# A nanobody against a CoA-binding protein from Nitrososphaerota

Target sequence: MNYFNIFSRSKNIAVIGLSKNRTKDSYRISQYMESSGYEITPINPTADFIMNKKAFSSLLDLPKNIVKNLDIVNIFRKSEHVLPIIKECIEIKKKYDNLNTIWMQIGIQNNNANTLVSETSLNLVMNKCIMIEHKKYLDSIN

Starting nanobody sequence: QVQLVESGGGLVQVGGSLRLSCVVSGSVFEYAIVGWYRQAPGKRREMVADILGNGRTHYAGSVKGRFTISRDNAKKTSYLQMNNVKPEDTGVYYCRLQFLGGYWGQGTQVTVSS

The predicted pose of the binder on its target:
Amino acid sequence: MNYFNIFSRSKNIAVIGLSKNRTKDSYRISQYMESSGYEITPINPTADFIMNKKAFSSLLDLPKNIVKNLDIVNIFRKSEHVLPIIKECIEIKKKYDNLNTIWMQIGIQNNNANTLVSETSLNLVMNKCIMIEHKKYLDSIN
Amino acid sequence: QVQLVESGGGLVQVGGSLRLSCVVSGSVFEYAIVGWYRQAPGKRREMVADILGNGRTHYAGSVKGRFTISRDNAKKTSYLQMNNVKPEDTGVYYCRLQFLGGYWGQGTQVTVSS
């Protein structure tokens, strides 16, 4: 099962578009993933700290000790804005090889993203909630 | 349905070694992330180490270079090798599968004596 391997083999998640507003889905879902044992790195150019963690302006601004260990990029950006982020993920994959998954949340899909990742080993997940799929994973191992 | 049993605790001298075991039943162990935690008297439970399904490991800074976490999928077991133990390592040690609001078993007591 594709998602079960993603969850069992990942630790570090960068969240693109993680809001500082605690009522937003990006915050609540990231909080869930953190409570489940994942390390969350917020990517949001408009804030210095989110969830008591230093926020970074982009994936390319991440310090080496974070980006080299990154497993998942979770995207909460509109479908028309994802392609530059996908390209950044591909560059990170080429340089460090650890990144395995790009996860676009519910309501976010872009067919050109498939074309961009087609020559890579990256998993591309579109239009899925990482929290819902993680709950299914937990149910499957209990 | 999922059960975790910790064992291997006891009294160990400062600078000594001890190996803890965590046997898991009722789970699809190959997909499980196993974490080891400890709680000293009067302190909050803290993460010590975890091991992912692919064998990647992470350690708290306080145990780096001294403790080694491992797993044996055939035996559905995780081990915590504790070397060069310090008095600060005294506490109850627990293993856990990753979940929301997970169950904490009885754990295994480790006491470091001078």

The site on this CoA-binding protein joins the N-terminal helix (Phe4 to Arg9) and the following loop (Ser10, Lys11) with Asp71, a patch around Ser36, and the C-terminal helix leading to Asn142. Residues are numbered sequentially along each chain, without an antibody numbering scheme.

All structures and outcomes here are computed predictions, not laboratory measurements. Each mutant is made from, and compared with, the best design so far, called the reference.

## CDR2 and the charged edge of the site

Asp50Asn removes the charge from a CDR2 residue that forms a salt bridge with the target's Lys11. Predicted affinity is diminished relative to the reference, and the mutant has no reliable docking position. Asparagine is nearly the size of aspartate, so the missing charge is the likely cause.

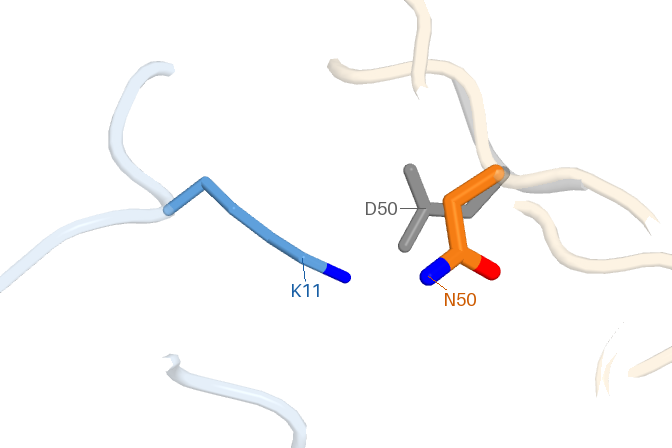
Asp50Asn beside Lys11, with the old side chain gray, the new one orange and target residues blue. Here and below, any dashes link polar atoms that lie close in one sampled model; the text counts only contacts that most of the models share.

Arg56Asn shortens a CDR2 side chain that pairs with the target's Asp71 and hydrogen-bonds to the backbone of its Arg9. Modelled binding trails that of the reference. The mutant cannot be placed with confidence, probably because asparagine has neither the reach nor the charge to engage Asp71.

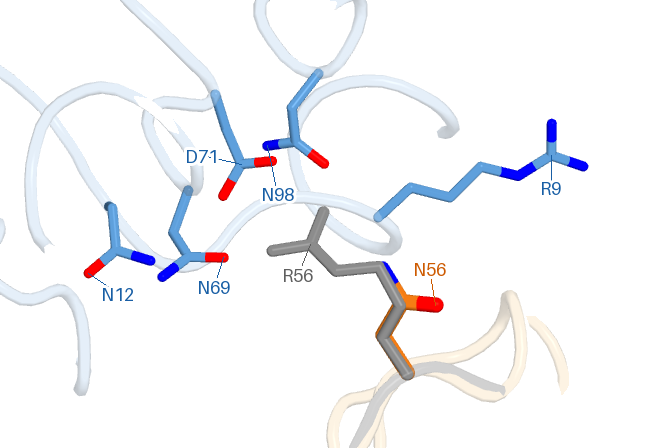
Arg56Asn with the target's Arg9, Asp71 and neighboring residues.

Asn54Thr puts a β-branched residue where CDR2 rests against the target's Arg9. The binder is expected to lose affinity, and its orientation becomes uncertain. Asparagine tolerates turn conformations that threonine disfavors, so the cost may lie in loop shape.

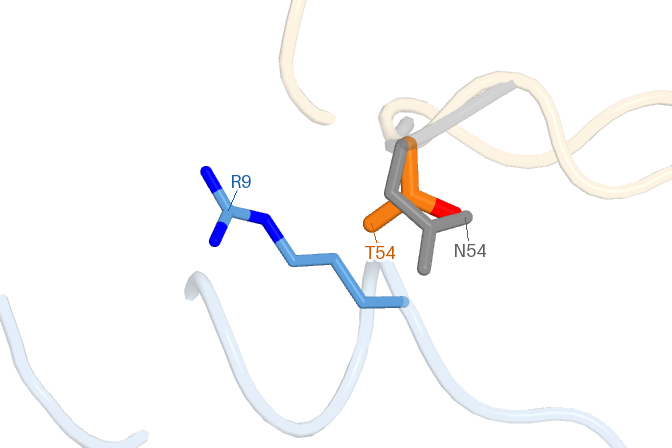
Asn54Thr next to the target's Arg9.

## CDR3, CDR1 and the terminal helices

Phe99Ser replaces a CDR3 aromatic ring that only grazes the target's Leu138 and Asn142. The nanobody becomes a much tighter binder in the prediction, and this mutant is the new reference. Ser99 itself merely brushes those residues and Ser36, but Ser27 in CDR1 gains hydrogen bonds to the target's Asn142 and the backbone of Ile141. Removing a bulky, little-used ring may let the loops settle against the end of the target chain.

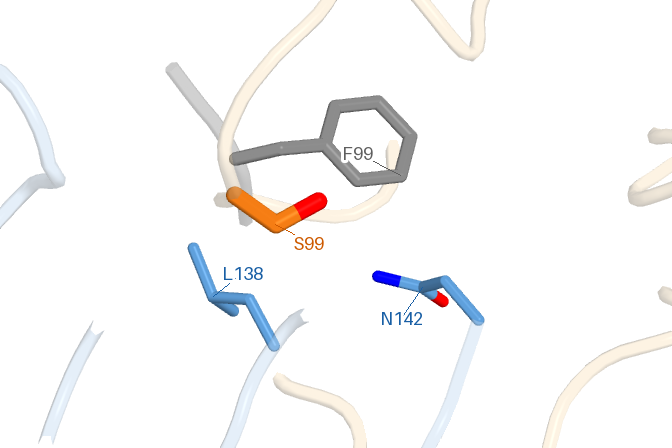
Phe99Ser with the target's Leu138 and Asn142.

Tyr31Val shrinks a CDR1 side chain that lies against the target's Phe4 and Ile141, at a position with a backbone hydrogen bond to Tyr137. The computed result is a large regression, with no well-defined complex. Valine is probably too short to span the two terminal helices as the ring does.

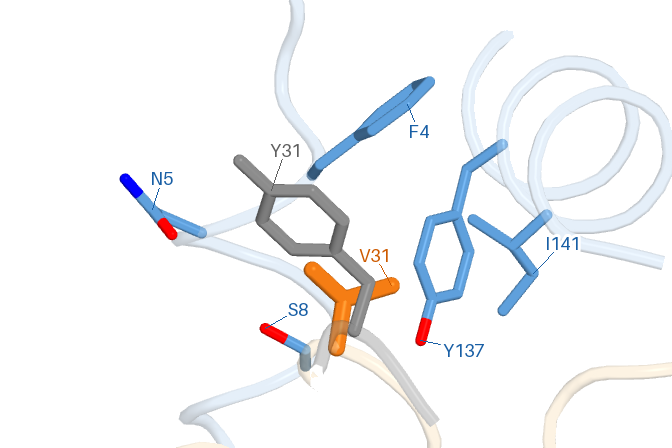
Tyr31Val among the target's Phe4, Ser8, Tyr137 and Ile141.

Tyr31Leu offers a longer aliphatic side chain to the same Phe4 and Ile141 surface. Predicted affinity falls below the reference, though less steeply than with valine. Leu31 keeps the Tyr137 bond and the Ile141 contact but loses Phe4, and the binder's Ser27 gives up its hydrogen bonds. Hydrophobicity alone seems insufficient without the reach and flat face of the ring.

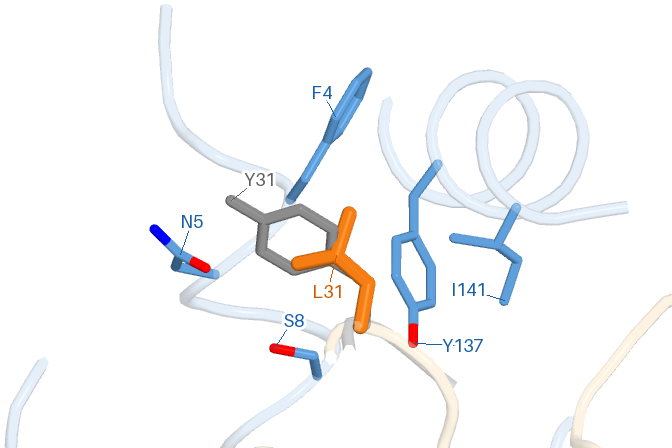
Tyr31Leu among the target's Phe4, Ser8, Tyr137 and Ile141.

## The Ser8 to Lys11 stretch and the C-terminus

Leu52Asn makes a CDR2 side chain polar where it covers the target's Arg9 and Ser10. Modelled binding falls far behind the reference, and no dependable arrangement emerges. Leucine probably shelters the nonpolar parts of these residues, a role for which an amide is poorly suited.

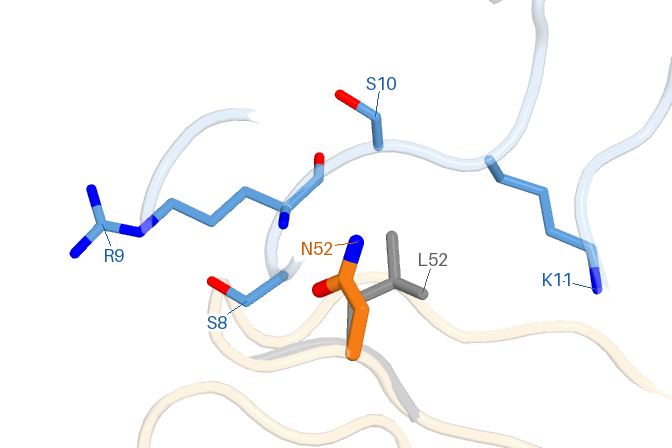
Leu52Asn along the target's Ser8, Arg9, Ser10 and Lys11.

Leu52Thr presents a shorter side chain, bearing a methyl and a hydroxyl, to Arg9 and Ser10. A large loss of affinity is expected, and the docking is again uncertain. Both replacements are smaller and more polar than leucine, suggesting a need for nonpolar bulk without separating size from polarity.

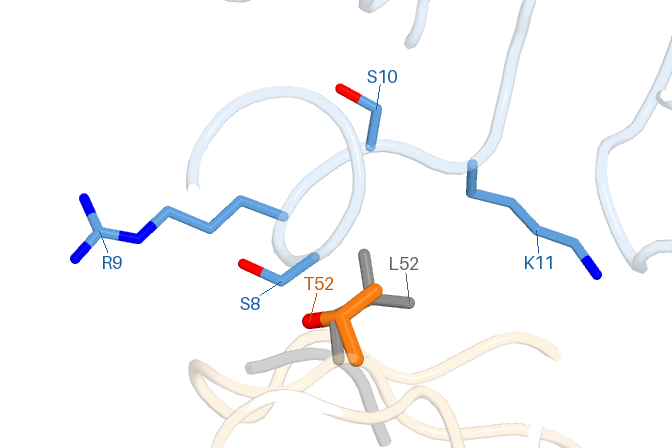
Leu52Thr along the target's Ser8, Arg9, Ser10 and Lys11.

Ser27Gly deletes the side chain of the CDR1 residue that hydrogen-bonds to the target's Asn142 and Ile141 backbone. The nanobody is predicted to become a much weaker binder. Gly27 retains only a faint contact with Ile141. Loss of the hydroxyl is a plausible cause, and added loop flexibility may contribute.

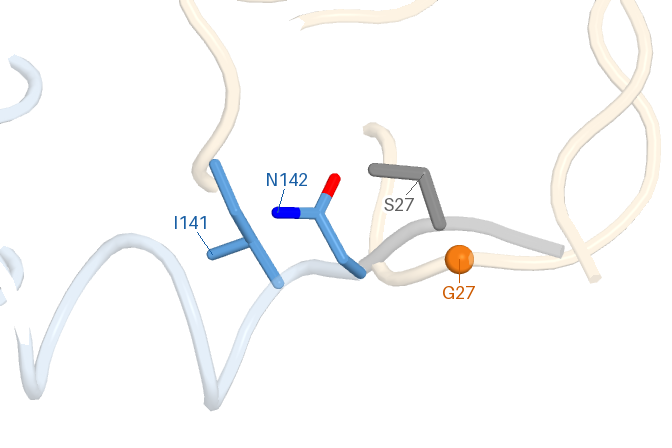
Ser27Gly facing the target's Ile141 and Asn142.

Ile33Leu moves the branch point of a CDR1 side chain that sits against the target's Ser8. The model shows a severe regression and no trustworthy binding geometry. Because size and hydrophobicity are conserved, shape probably matters, either for the fit against Ser8 or for supporting the binder's own strand.

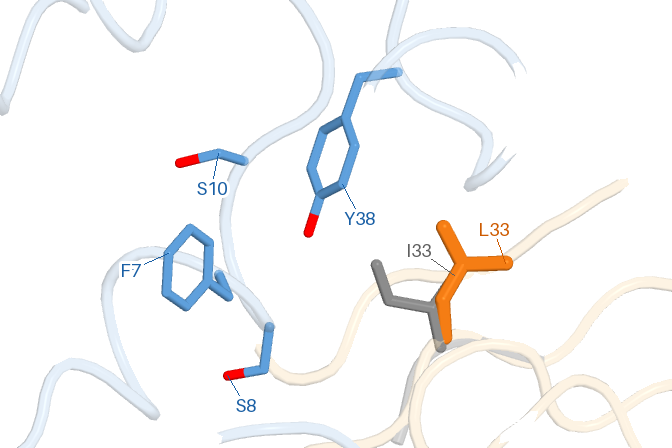
Ile33Leu near the target's Phe7, Ser8, Ser10 and Tyr38.

Leu97Val trims a CDR3 residue in marginal contact with the target's Asn142. Predicted affinity improves, and this mutant, carrying Leu97Val+Phe99Ser, becomes the reference. Val97 has no persistent target contact, and the binder's Ser27 loses its bond to the Ile141 backbone, so the contacts do not explain the gain. Valine's preference for extended backbone conformations might steady the base of CDR3.

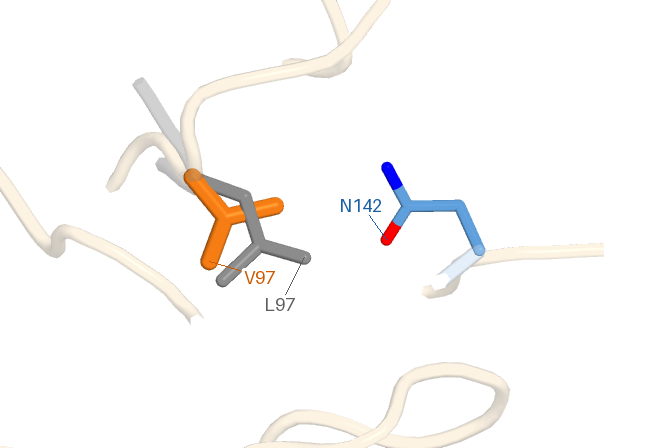
Leu97Val and the target's Asn142.

## The surroundings of Lys11 and Asp71

His58Asp adds a negative charge at a CDR2 position that touches the target's Lys11 in the starting design but has no stable contact in the reference. Computed binding is far poorer, and the complex is ill defined. The contacts offer no explanation, but an acid near a lysine is evidently no guarantee of a useful salt bridge.

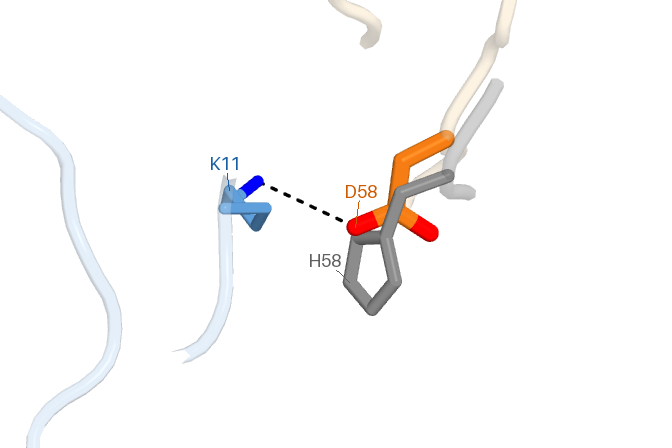
His58Asp and the target's Lys11.

Asp50Gly removes the whole CDR2 side chain that pairs with the target's Lys11. The binder is expected to lose much of its affinity, and it finds no convincing position on the target. Asparagine and glycine differ greatly in size but both lack charge, which points to the salt bridge as the feature that matters.

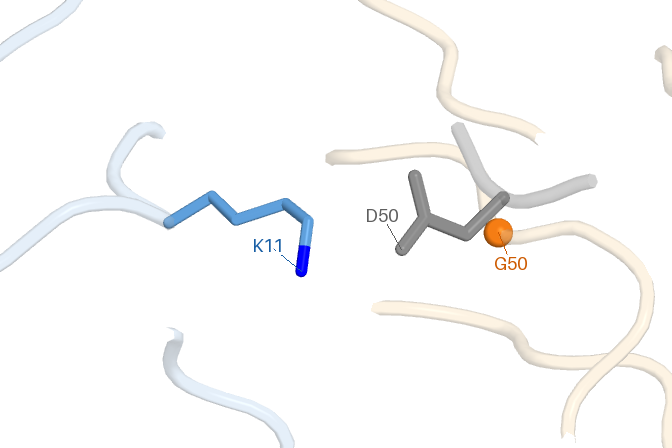
Asp50Gly beside the target's Lys11.

Arg56Asn now enters the Leu97Val+Phe99Ser background, where the arginine's remaining contact is its salt bridge with the target's Asp71. The nanobody becomes a far weaker binder in the model, again without a secure placement. A loss in both backgrounds suggests that the Asp71 pairing, common to both, helps to fix the binder's orientation.

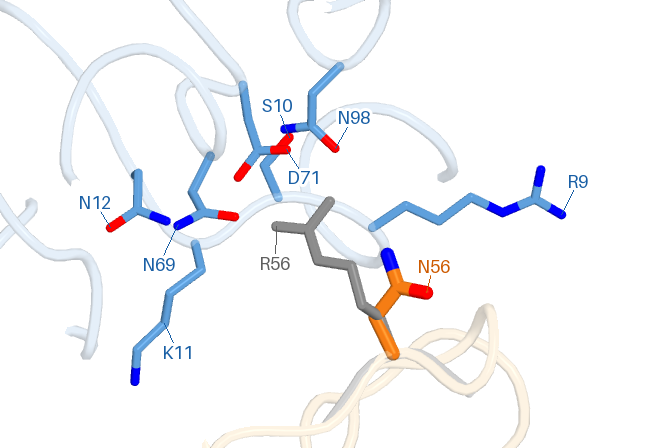
Arg56Asn with the target's Arg9, Lys11, Asp71 and neighboring residues.

## The Ser36 patch and the C-terminal helix

Gln98Met exchanges an amide for a thioether of similar length in CDR3. The glutamine hydrogen-bonds to the target's Tyr38, His134 and Ser36 backbone, and leans on Tyr38 and Leu138. The predicted result is a large regression. Met98 lies against Ser36, Tyr38 and Leu138 without hydrogen-bonding to them, and the binder's Ser27 regains its Ile141 bond to no net benefit. This patch appears to need a hydrogen-bond donor as well as filling.

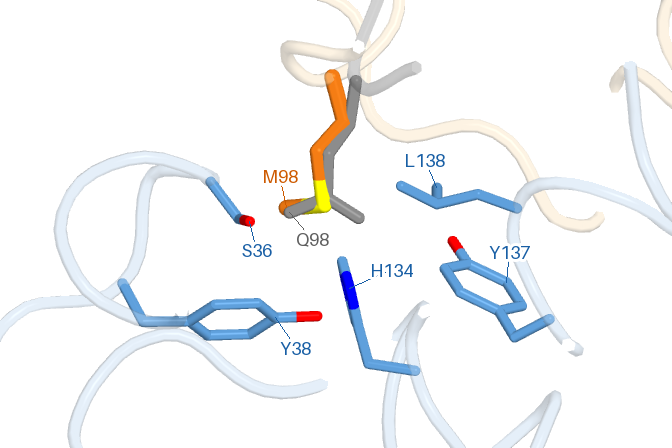
Gln98Met among the target's Ser36, Tyr38, His134 and Leu138.

Ser27Ala removes the hydroxyl from a CDR1 residue that, in the present reference, only skims the target's Ile141 and Asn142. Predicted affinity is greatly diminished, and Ala27 keeps just a light touch on Ile141. So small a change in contacts does not account for the loss. Since alanine and glycine both fare badly, the hydroxyl probably matters, perhaps through transient bonds or by shaping the loop.

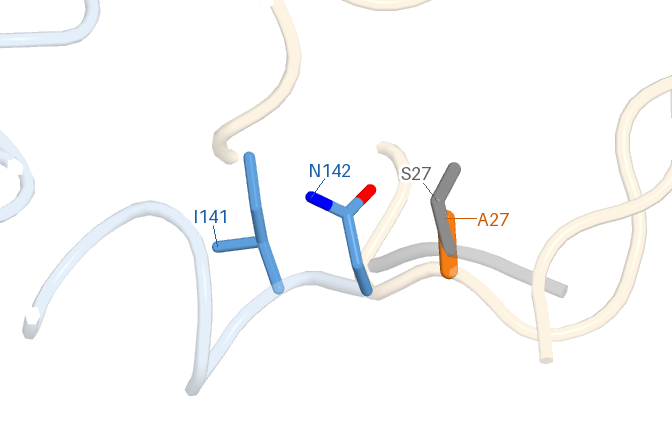
Ser27Ala facing the target's Ile141 and Asn142.

Gln98Arg places a longer, positively charged side chain at the CDR3 position that bonds to the target's Ser36, Tyr38 and His134. Modelled binding surpasses that of the reference, and the substitution is kept. Arg98 gives up the Tyr38 and His134 bonds, but lies against Ser36 and Gly37 and hydrogen-bonds to their backbone, while its own backbone bonds to Asn142. Guanidinium is a good donor to carbonyl oxygens, which fits the result with methionine and apparently outweighs the nearby like charge of the target's Lys11.

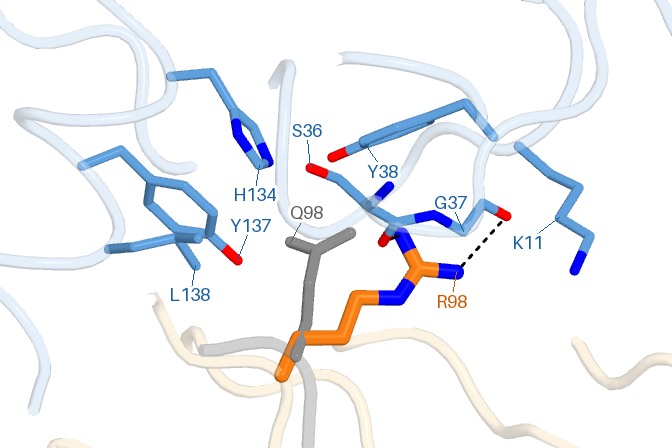
Gln98Arg among the target's Lys11, Ser36, Gly37, Tyr38 and His134.

## The assembled interface

The best design overall carries Leu97Val+Gln98Arg+Phe99Ser, all in CDR3. It is predicted to bind far better than the starting nanobody, with a confidently modelled interface.

Final nanobody sequence: QVQLVESGGGLVQVGGSLRLSCVVSGSVFEYAIVGWYRQAPGKRREMVADILGNGRTHYAGSVKGRFTISRDNAKKTSYLQMNNVKPEDTGVYYCRVRSLGGYWGQGTQVTVSS

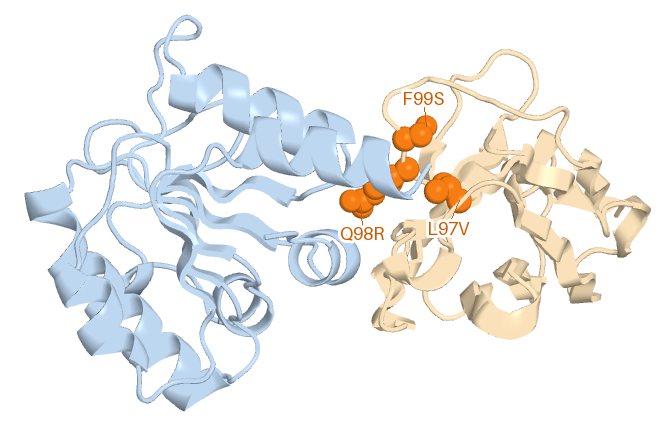
The final complex, with the target pale blue, the binder pale orange and side chains that differ from the start as orange spheres.

## What the target asks of a binder

The predictions favor complementary charges in CDR2: an acid at binder position 50 for the target's Lys11, and a long basic side chain at 56 for Asp71. Along the target's Ser8 to Ser10 stretch, they favor nonpolar bulk at binder position 52, isoleucine's shape at 33 and asparagine over threonine at 54.

At the terminal helices, the preferred binder residues are an aromatic at 31, spanning the target's Phe4 and Ile141, and a serine at 27 near Asn142. In CDR3, the predictions favor a long hydrogen-bond donor at 98, with arginine the best tried against the target's Ser36 and Gly37 backbone. Its neighbors, which have little direct contact, do better when smaller: valine at 97 and serine at 99.

The changes to avoid in the binder, by these predictions, are neutralizing 50 or 56, making 52 small and polar, replacing the ring at 31 with an aliphatic group, removing the hydroxyl at 27, making 98 nonpolar and placing aspartate at 58. A sparse set of contacts does not by itself mark a position as free to change.